User: Which surface of thioredoxin does this minibinder cover?

Target: MQIACPHCQTQNRVEDTRLAEEPNCGACHKPLLSGAPLAVDEAQFQTLIKTLARPIIVDCWATWCGPCQSFAPAYASAAEHFAGKATFLKVDTDQQQNLSGALRIRSIPTILVFEGGREIDRVNGAMSSGQFKAWLTQFF

Starting binder: HHYHMSERARRELEELMERIHELIRRRSGFGGAIERFKGLIDRVVRDEEAWEEFHERILRLMRRVKDPEIRRFLAELYERVYYEYALNQ

In silico complex, binder last:
């Protein structure tokens, strides 16, 4: 799998069988799947959901969506706060239209929680940073 | 969440969408339009299925429309309707 490091944007190649081993960026040495939101396409999303045992949080958004842009700092803060406990993903619903349809996204922003390859919860709409972190603690 | 959209909410959603399409066709009249739509917006956001259909229609428009002024109008409209919907939750 090709991964743009969410910390430094350097491209990394990680074998799918090694994704669960906490792969680090070759350039900045930070974890590729922890500490910052990772932008994914449909193939990357499906592989990560299937491969990782820890919770996966997903922010479904679009560039033109003002409420999505306003939520982005809270999402990034949560990814840093819960580093090592969950993987935080971002799905651009305009670029990933098939995935957005398969996830049945009915408004944006929408936040999904996955564990064991299955969606276990979702919230339609943005939250404050404190509300979001509080909501996430129930999954860890 | 399995309730059908009321006949009133459907008519108001369709009227809102017709007015949006008219502005797009004539490429004018965007100034103050969101305030003129306030009554329709208030009714659409009170029906969950009308809100969800509004969202879908704006997404489809944003995927087709290339004109930056029309895209800016649609984004501003979506944001206003989104926050009005959130206030009713």
């Amino acid at each position: 799998m090709q991964i743009a490091c969410p910390h430094c944007q350097t491209q990394n190649r990680v074998e799918d069988t090694r994704l669960a081993e906490e792969p680090n960026c070759g350039a900045c040495h930070k974890p590729l799947l922890s500490g910052a939101p990772l932008a994914v396409d449909e193939a990357q999303f499906q592989t990560l959901i299937k491969t990782l045992a820890r919770p996966i949080i997903v922010d479904c958004w679009a560039t033109w969506c003002g409420p999505c842009q306003s939520f982005a700092p809270a999402y990034a803060s949560a990814a840093e706060h819960f580093a090592g406990k969950a993987t935080f993903l971002k799905v651009d619903t305009d670029q990933q239209q098939n995935l957005s349809g398969a996830l049945r996204i009915r408004s944006i922003p929408t936040i999904l929680v996955f564990e064991g390859g299955r969606e276990i919860d979702r919230v339609n709409g943005a939250m404050s940073s404190g509300q979001f972190k509080a909501w996430l603690t129930q999954f860890f | 969440h399995h309730y059908h959209m009321s006949e009133r909410a459907r008519r108001e959603l369709e009227e809102l969408m017709e007015r949006i399409h008219e502005l797009i066709r004539r490429r004018s009249g965007f100034g103050g339009a969101i305030e003129r739509f306030k009554g329709l917006i208030d009714r659409v956001v009170r029906d969950e299925e009308a809100w969800e259909e509004f969202h879908e229609r704006i997404l489809r428009l944003m995927r087709r429309v290339k004109d930056p002024e029309i895209r800016r109008f649609l984004a501003e409209l979506y944001e206003r309707v989104y926050y009005e919907y959130a206030l009713n939750q």

Model: It covers a patch made mostly of loops, including the target's Trp64, Pro67, Thr93, Asp94, Gln97, Arg106 to Pro109, Gly125 and Ala126. The binder's third and fourth helices make the contacts. All structures and outcomes here are computed predictions, with no experiment behind them.

User: For the first step, gain, loss or no change from serine in place of Arg63?

Model: A large predicted loss. On helix 3, arginine hydrogen-bonds to the target's Thr93 backbone, forms a salt bridge with Asp94 and rests against Gln97. Serine only grazes Gln97 and seems too small for the site.

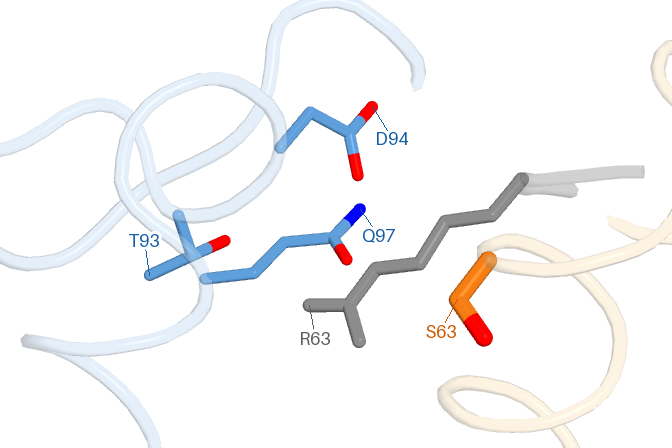
Serine in place of Arg63, with the old side chain gray, the new one orange and the target's Thr93, Asp94 and Gln97 blue. Throughout, dashed lines are the polar contacts of just the one model drawn; the text counts only contacts that most of the models share.

User: Does the binder lose affinity with asparagine in place of Tyr82?

Model: Yes, predicted affinity falls sharply. This helix 4 tyrosine covers the target's Pro67, Pro109 and Gly125 and hydrogen-bonds to the Ala126 backbone. The variant cannot be placed reliably, perhaps because the prolines need a ring to lie against.

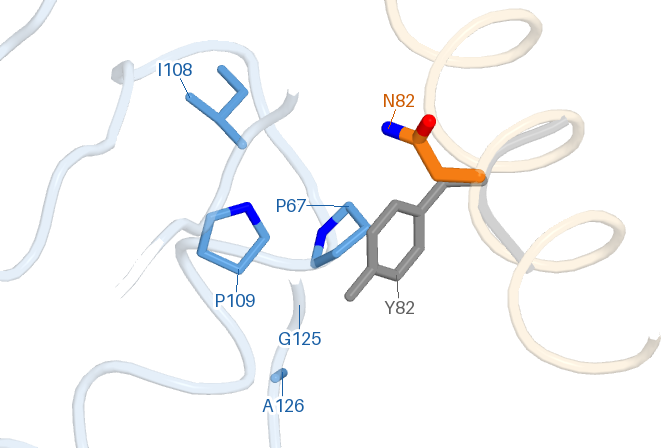
Asparagine in place of Tyr82, overlaid on the earlier pose, near the target's Pro67, Pro109 and Ala126.

User: Is alanine in place of Arg63, with phenylalanine in place of Ala75, bad news for binding?

Model: Yes, very bad news in the prediction. Arginine's contacts are removed, and a bulky ring arrives where helix 4 meets the target's Trp64. No dependable arrangement emerges, and the blame cannot be divided between the swaps.

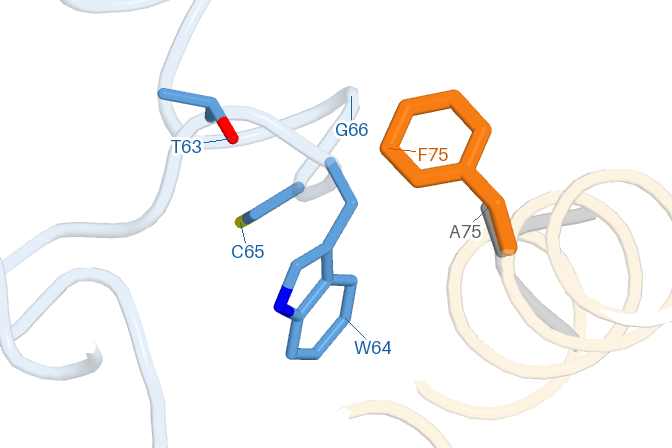
Phenylalanine in place of Ala75, overlaid on the earlier pose, near the target's Trp64, Cys65 and Gly66.

User: Gain, loss or no change from phenylalanine in place of Glu52?

Model: A predicted gain, making this the running best. The helix 3 glutamate's salt bridge with the target's Arg106 gives way to a ring lying against Arg106 and Ser107. That packing apparently outweighs the charge pair, even though the binder's Leu59 leaves the target's Trp64.

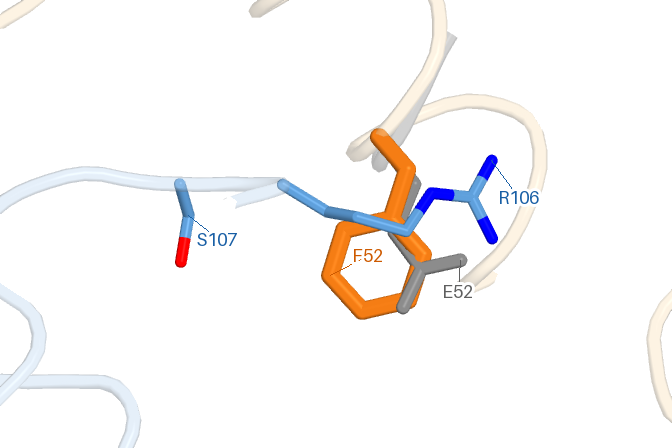
Phenylalanine in place of Glu52, beside the target's Arg106 and Ser107.

User: Does leucine in place of Tyr82 cost affinity?

Model: Yes, a large drop is predicted. Leucine only brushes the target's Ser107 and Ile108, giving up the proline packing and the Ala126 hydrogen bond, while helix 3 contacts rearrange. Hydrophobicity alone appears insufficient here.

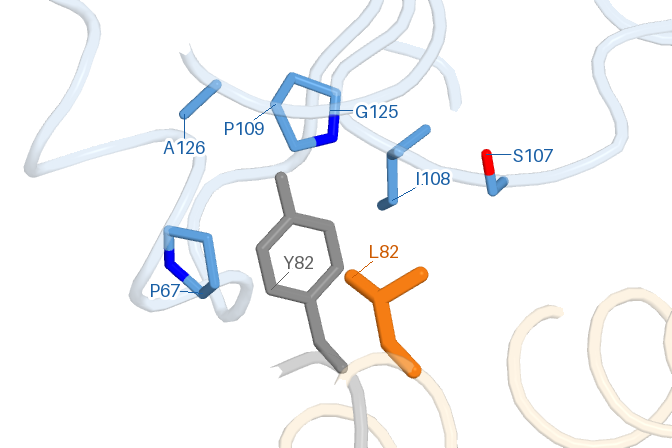
Leucine in place of Tyr82, with the target's Pro67, Ser107, Ile108, Pro109 and Ala126.

User: Is tryptophan in place of Met62 bad news?

Model: Yes, modelled binding weakens. Both side chains reach from helix 3 to the target's Trp64, but the binder's Ile58 loses its own contact there. The rigid ring may crowd a spot that flexible methionine fits.

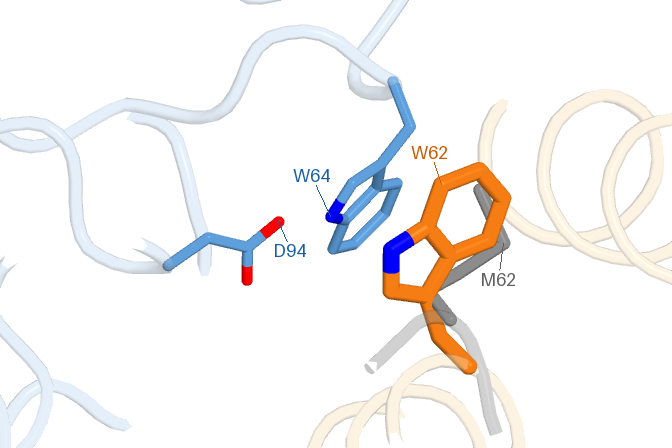
Tryptophan in place of Met62, near the target's Trp64 and Asp94.

User: Gain, loss or no change from phenylalanine in place of Met17 plus tyrosine in place of Arg36?

Model: Essentially no predicted change, so neither is kept. These positions, on helices 1 and 2, make no lasting target contact before or after, although the contacts of the binder's His55 and Tyr82 shift.

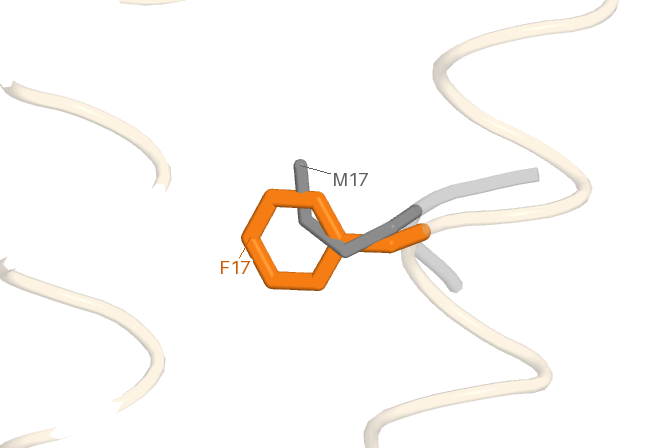
Phenylalanine in place of Met17, with no target residue close enough to draw.

User: Does the variant with glutamate in place of Arg63 lose affinity?

Model: Yes, heavily, by the prediction. Arginine's contacts give way to no trustworthy placement at all. A negative charge beside the target's Asp94 plausibly causes repulsion.

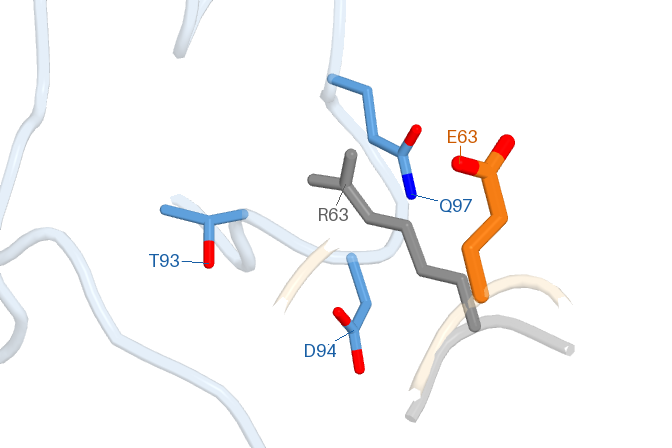
Glutamate in place of Arg63, with the target's Thr93, Asp94 and Gln97.

User: Is it bad news to put isoleucine in place of Phe52 and serine in place of Glu79?

Model: No, it's good news for predicted binding, and this becomes the running best. Isoleucine keeps the target's Arg106 but releases Ser107, while serine on helix 4 touches the target's Pro67 as glutamate does. The binder's Glu56 gains packing, a salt bridge and a backbone hydrogen bond with Arg106, which may outweigh contacts lost by the binder's Trp51 and His55. Neither swap can be credited alone.

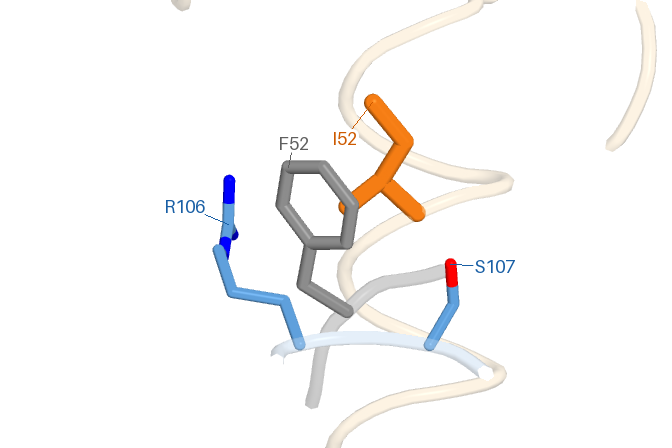
Isoleucine in place of Phe52, beside the target's Arg106 and Ser107.

User: Gain, loss or no change from isoleucine in place of Tyr78?

Model: A large computed loss. From helix 4, tyrosine spans the target's Trp64 and Ile108 and hydrogen-bonds to the Ile108 backbone. Isoleucine retains only Trp64, presumably lacking the reach and the hydroxyl. A new bond from the binder's His55 to that backbone does not rescue it.

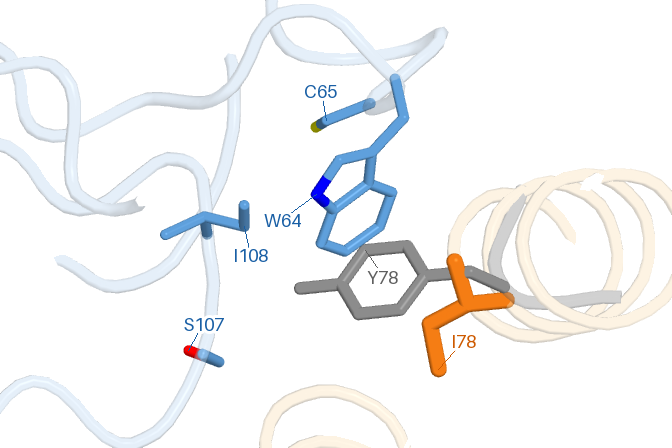
Isoleucine in place of Tyr78, near the target's Trp64 and Ile108.

User: Is affinity lost with glutamine in place of Glu49?

Model: Yes, it is expected to fall. In the running best, this helix 3 glutamate forms a salt bridge with the target's Arg106. Glutamine, similar in size but neutral, holds no stable contact, suggesting that the charge matters.

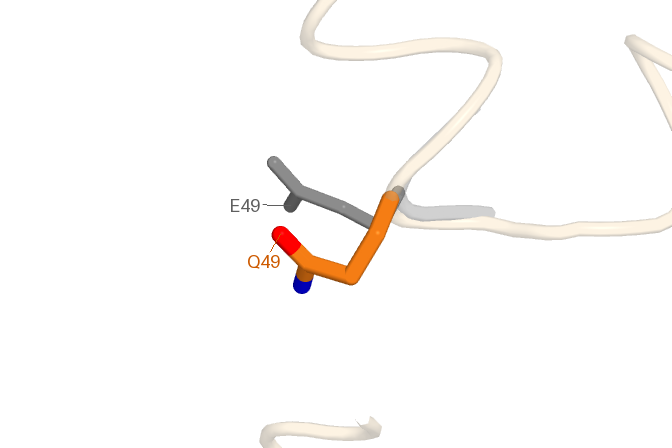
Glutamine in place of Glu49, with the old binder overlaid on the new pose and no target residue close enough to draw.

User: Is phenylalanine in place of Leu59, with tyrosine in place of Arg63, bad news?

Model: No, predicted binding is about level, and the running best stays. On helix 3, phenylalanine keeps leucine's contacts with the target's Trp64, Arg106 and Ile108 and adds Thr93, Ile105 and Ser107. Tyrosine matches arginine's current role, touching the target's Gln97 and hydrogen-bonding to Ser100. The binder's Arg71 gains a salt bridge to the target's Asp94, but other contacts with Arg106 disappear, possibly cancelling the gains.

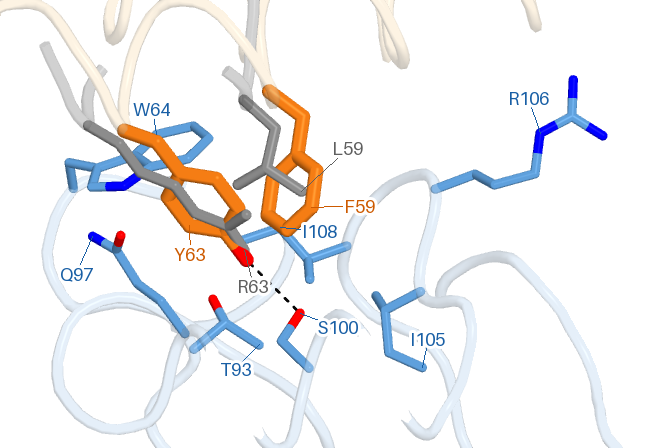
Phenylalanine in place of Leu59 and tyrosine in place of Arg63, with the target's Trp64, Gln97, Ser100 and Arg106.

User: Gain, loss or no change from phenylalanine in place of Met17 alone?

Model: A predicted loss. Neither residue engages the target from helix 1. The target's Arg106 trades contacts with the binder's Glu49 and Glu56 for Trp51 and His55, but the contacts don't explain how this swap would cause that.

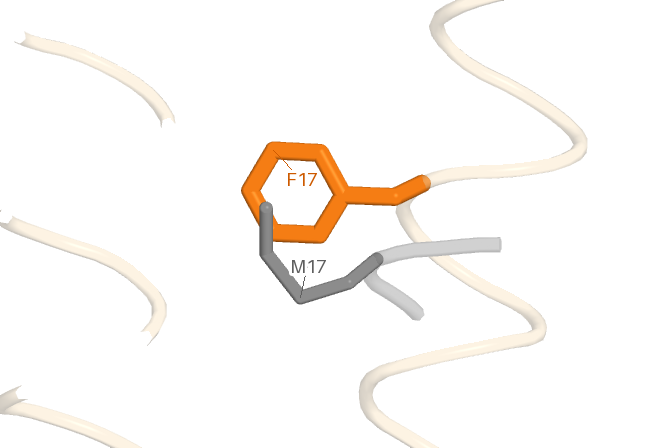
Phenylalanine in place of Met17, with no target residue within drawing range.

User: Does alanine in place of Arg63, by itself, lower affinity?

Model: Yes, modelled affinity drops steeply. Alanine reaches neither the target's Gln97 nor Ser100, and the binder's Glu49 and Glu56 lose contacts with the target's Arg106. As with serine, the side chain is probably too short.

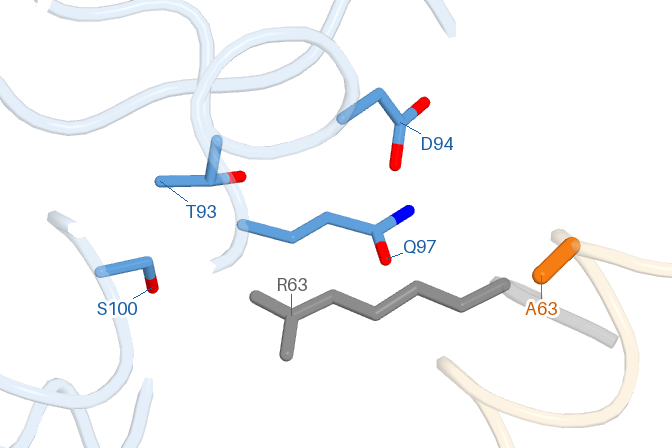
Alanine in place of Arg63, with the target's Asp94, Gln97 and Ser100.

User: Is serine in place of His55 bad news?

Model: No, the prediction is good news, and this step gives a new running best. Both residues touch the target's Ser107 from helix 3, but serine also hydrogen-bonds to the Arg106 backbone. Its small size may let the binder settle, since Arg63 regains its salt bridge with the target's Asp94 and Tyr82 again meets the target's Gly125.

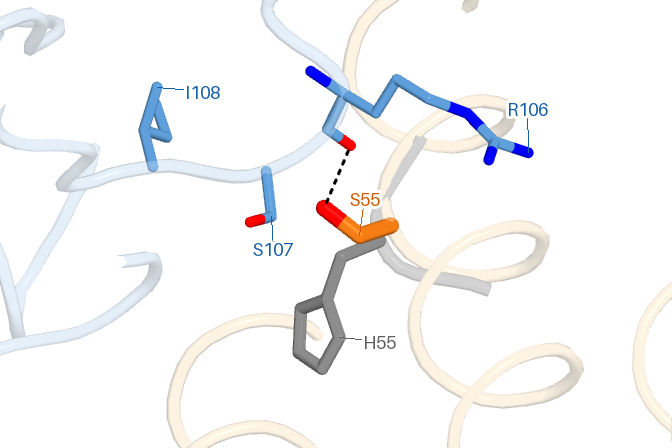
Serine in place of His55, beside the target's Arg106, Ser107 and Ile108.

User: Gain, loss or no change from leucine in place of Arg63?

Model: No real change is predicted, so arginine stays. Leucine gives up the salt bridge but lies against the target's Asp94 and Gln97. Filling this space seems to matter more than carrying a positive charge.

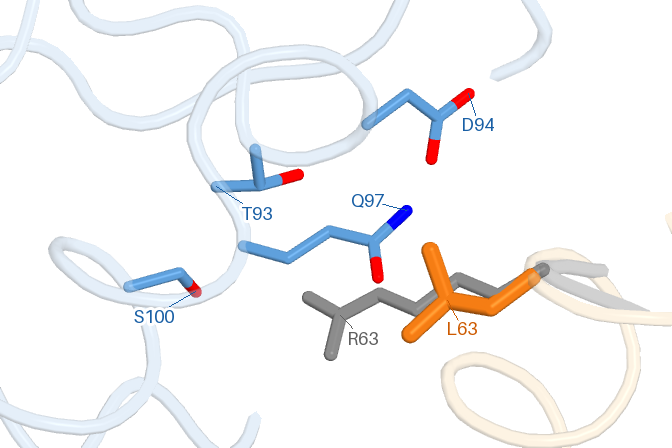
Leucine in place of Arg63, near the target's Asp94 and Gln97.

User: Does the binder lose affinity with serine in place of Tyr82?

Model: Yes, predicted affinity declines. Serine only skims the target's Pro67 and misses Pro109, Gly125 and Ala126, while the binder's Tyr83 also comes off Pro67. This again suggests that the site needs tyrosine's ring and reach.

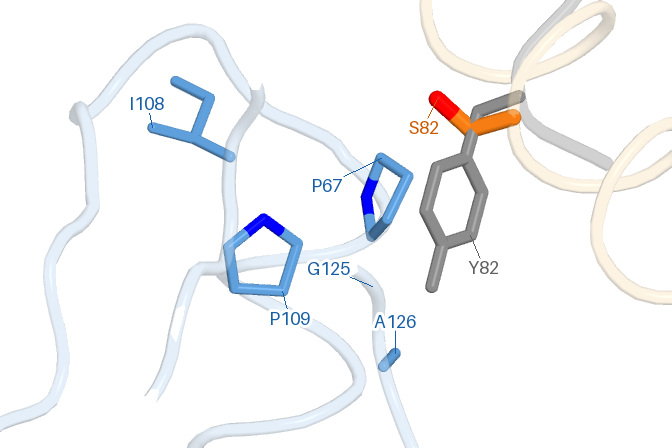
Serine in place of Tyr82, with the target's Pro67, Pro109, Gly125 and Ala126.

User: Which design ranks best overall?

Model: The one with isoleucine in place of Glu52, serine in place of His55 and serine in place of Glu79. Its interface is confidently modelled, and its predicted binding is far better than the starting binder's.

Final binder: HHYHMSERARRELEELMERIHELIRRRSGFGGAIERFKGLIDRVVRDEEAWIEFSERILRLMRRVKDPEIRRFLAELYSRVYYEYALNQ

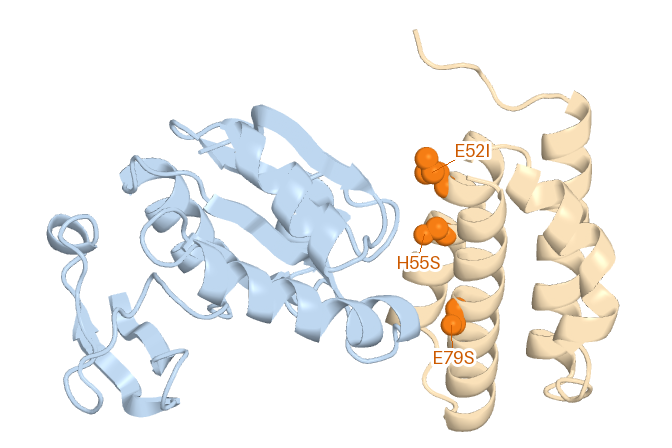
The whole final complex, with the target pale blue, the binder pale orange and side chains that differ from the start as orange spheres.

User: What does this target want from a binder?

Model: The predictions favor tyrosines at binder positions 78 and 82, combining backbone hydrogen bonds with rings over the target's Trp64, Ile108 and prolines. The binder's Leu59, Met62 and Ala75 also surround Trp64. Binder position 63 needs enough bulk to lie against the target's Gln97: arginine or leucine serves, as does tyrosine alongside Phe59.

Around the target's Arg106, the predictions favor acidic Glu49 and Glu56, a hydrophobic residue at 52 and a small hydrogen-bonding serine at 55. The binder's Ser79 is supported only together with Ile52.

They argue against shrinking either tyrosine, putting a small or acidic residue at 63, using tryptophan at 62 or neutralizing Glu49.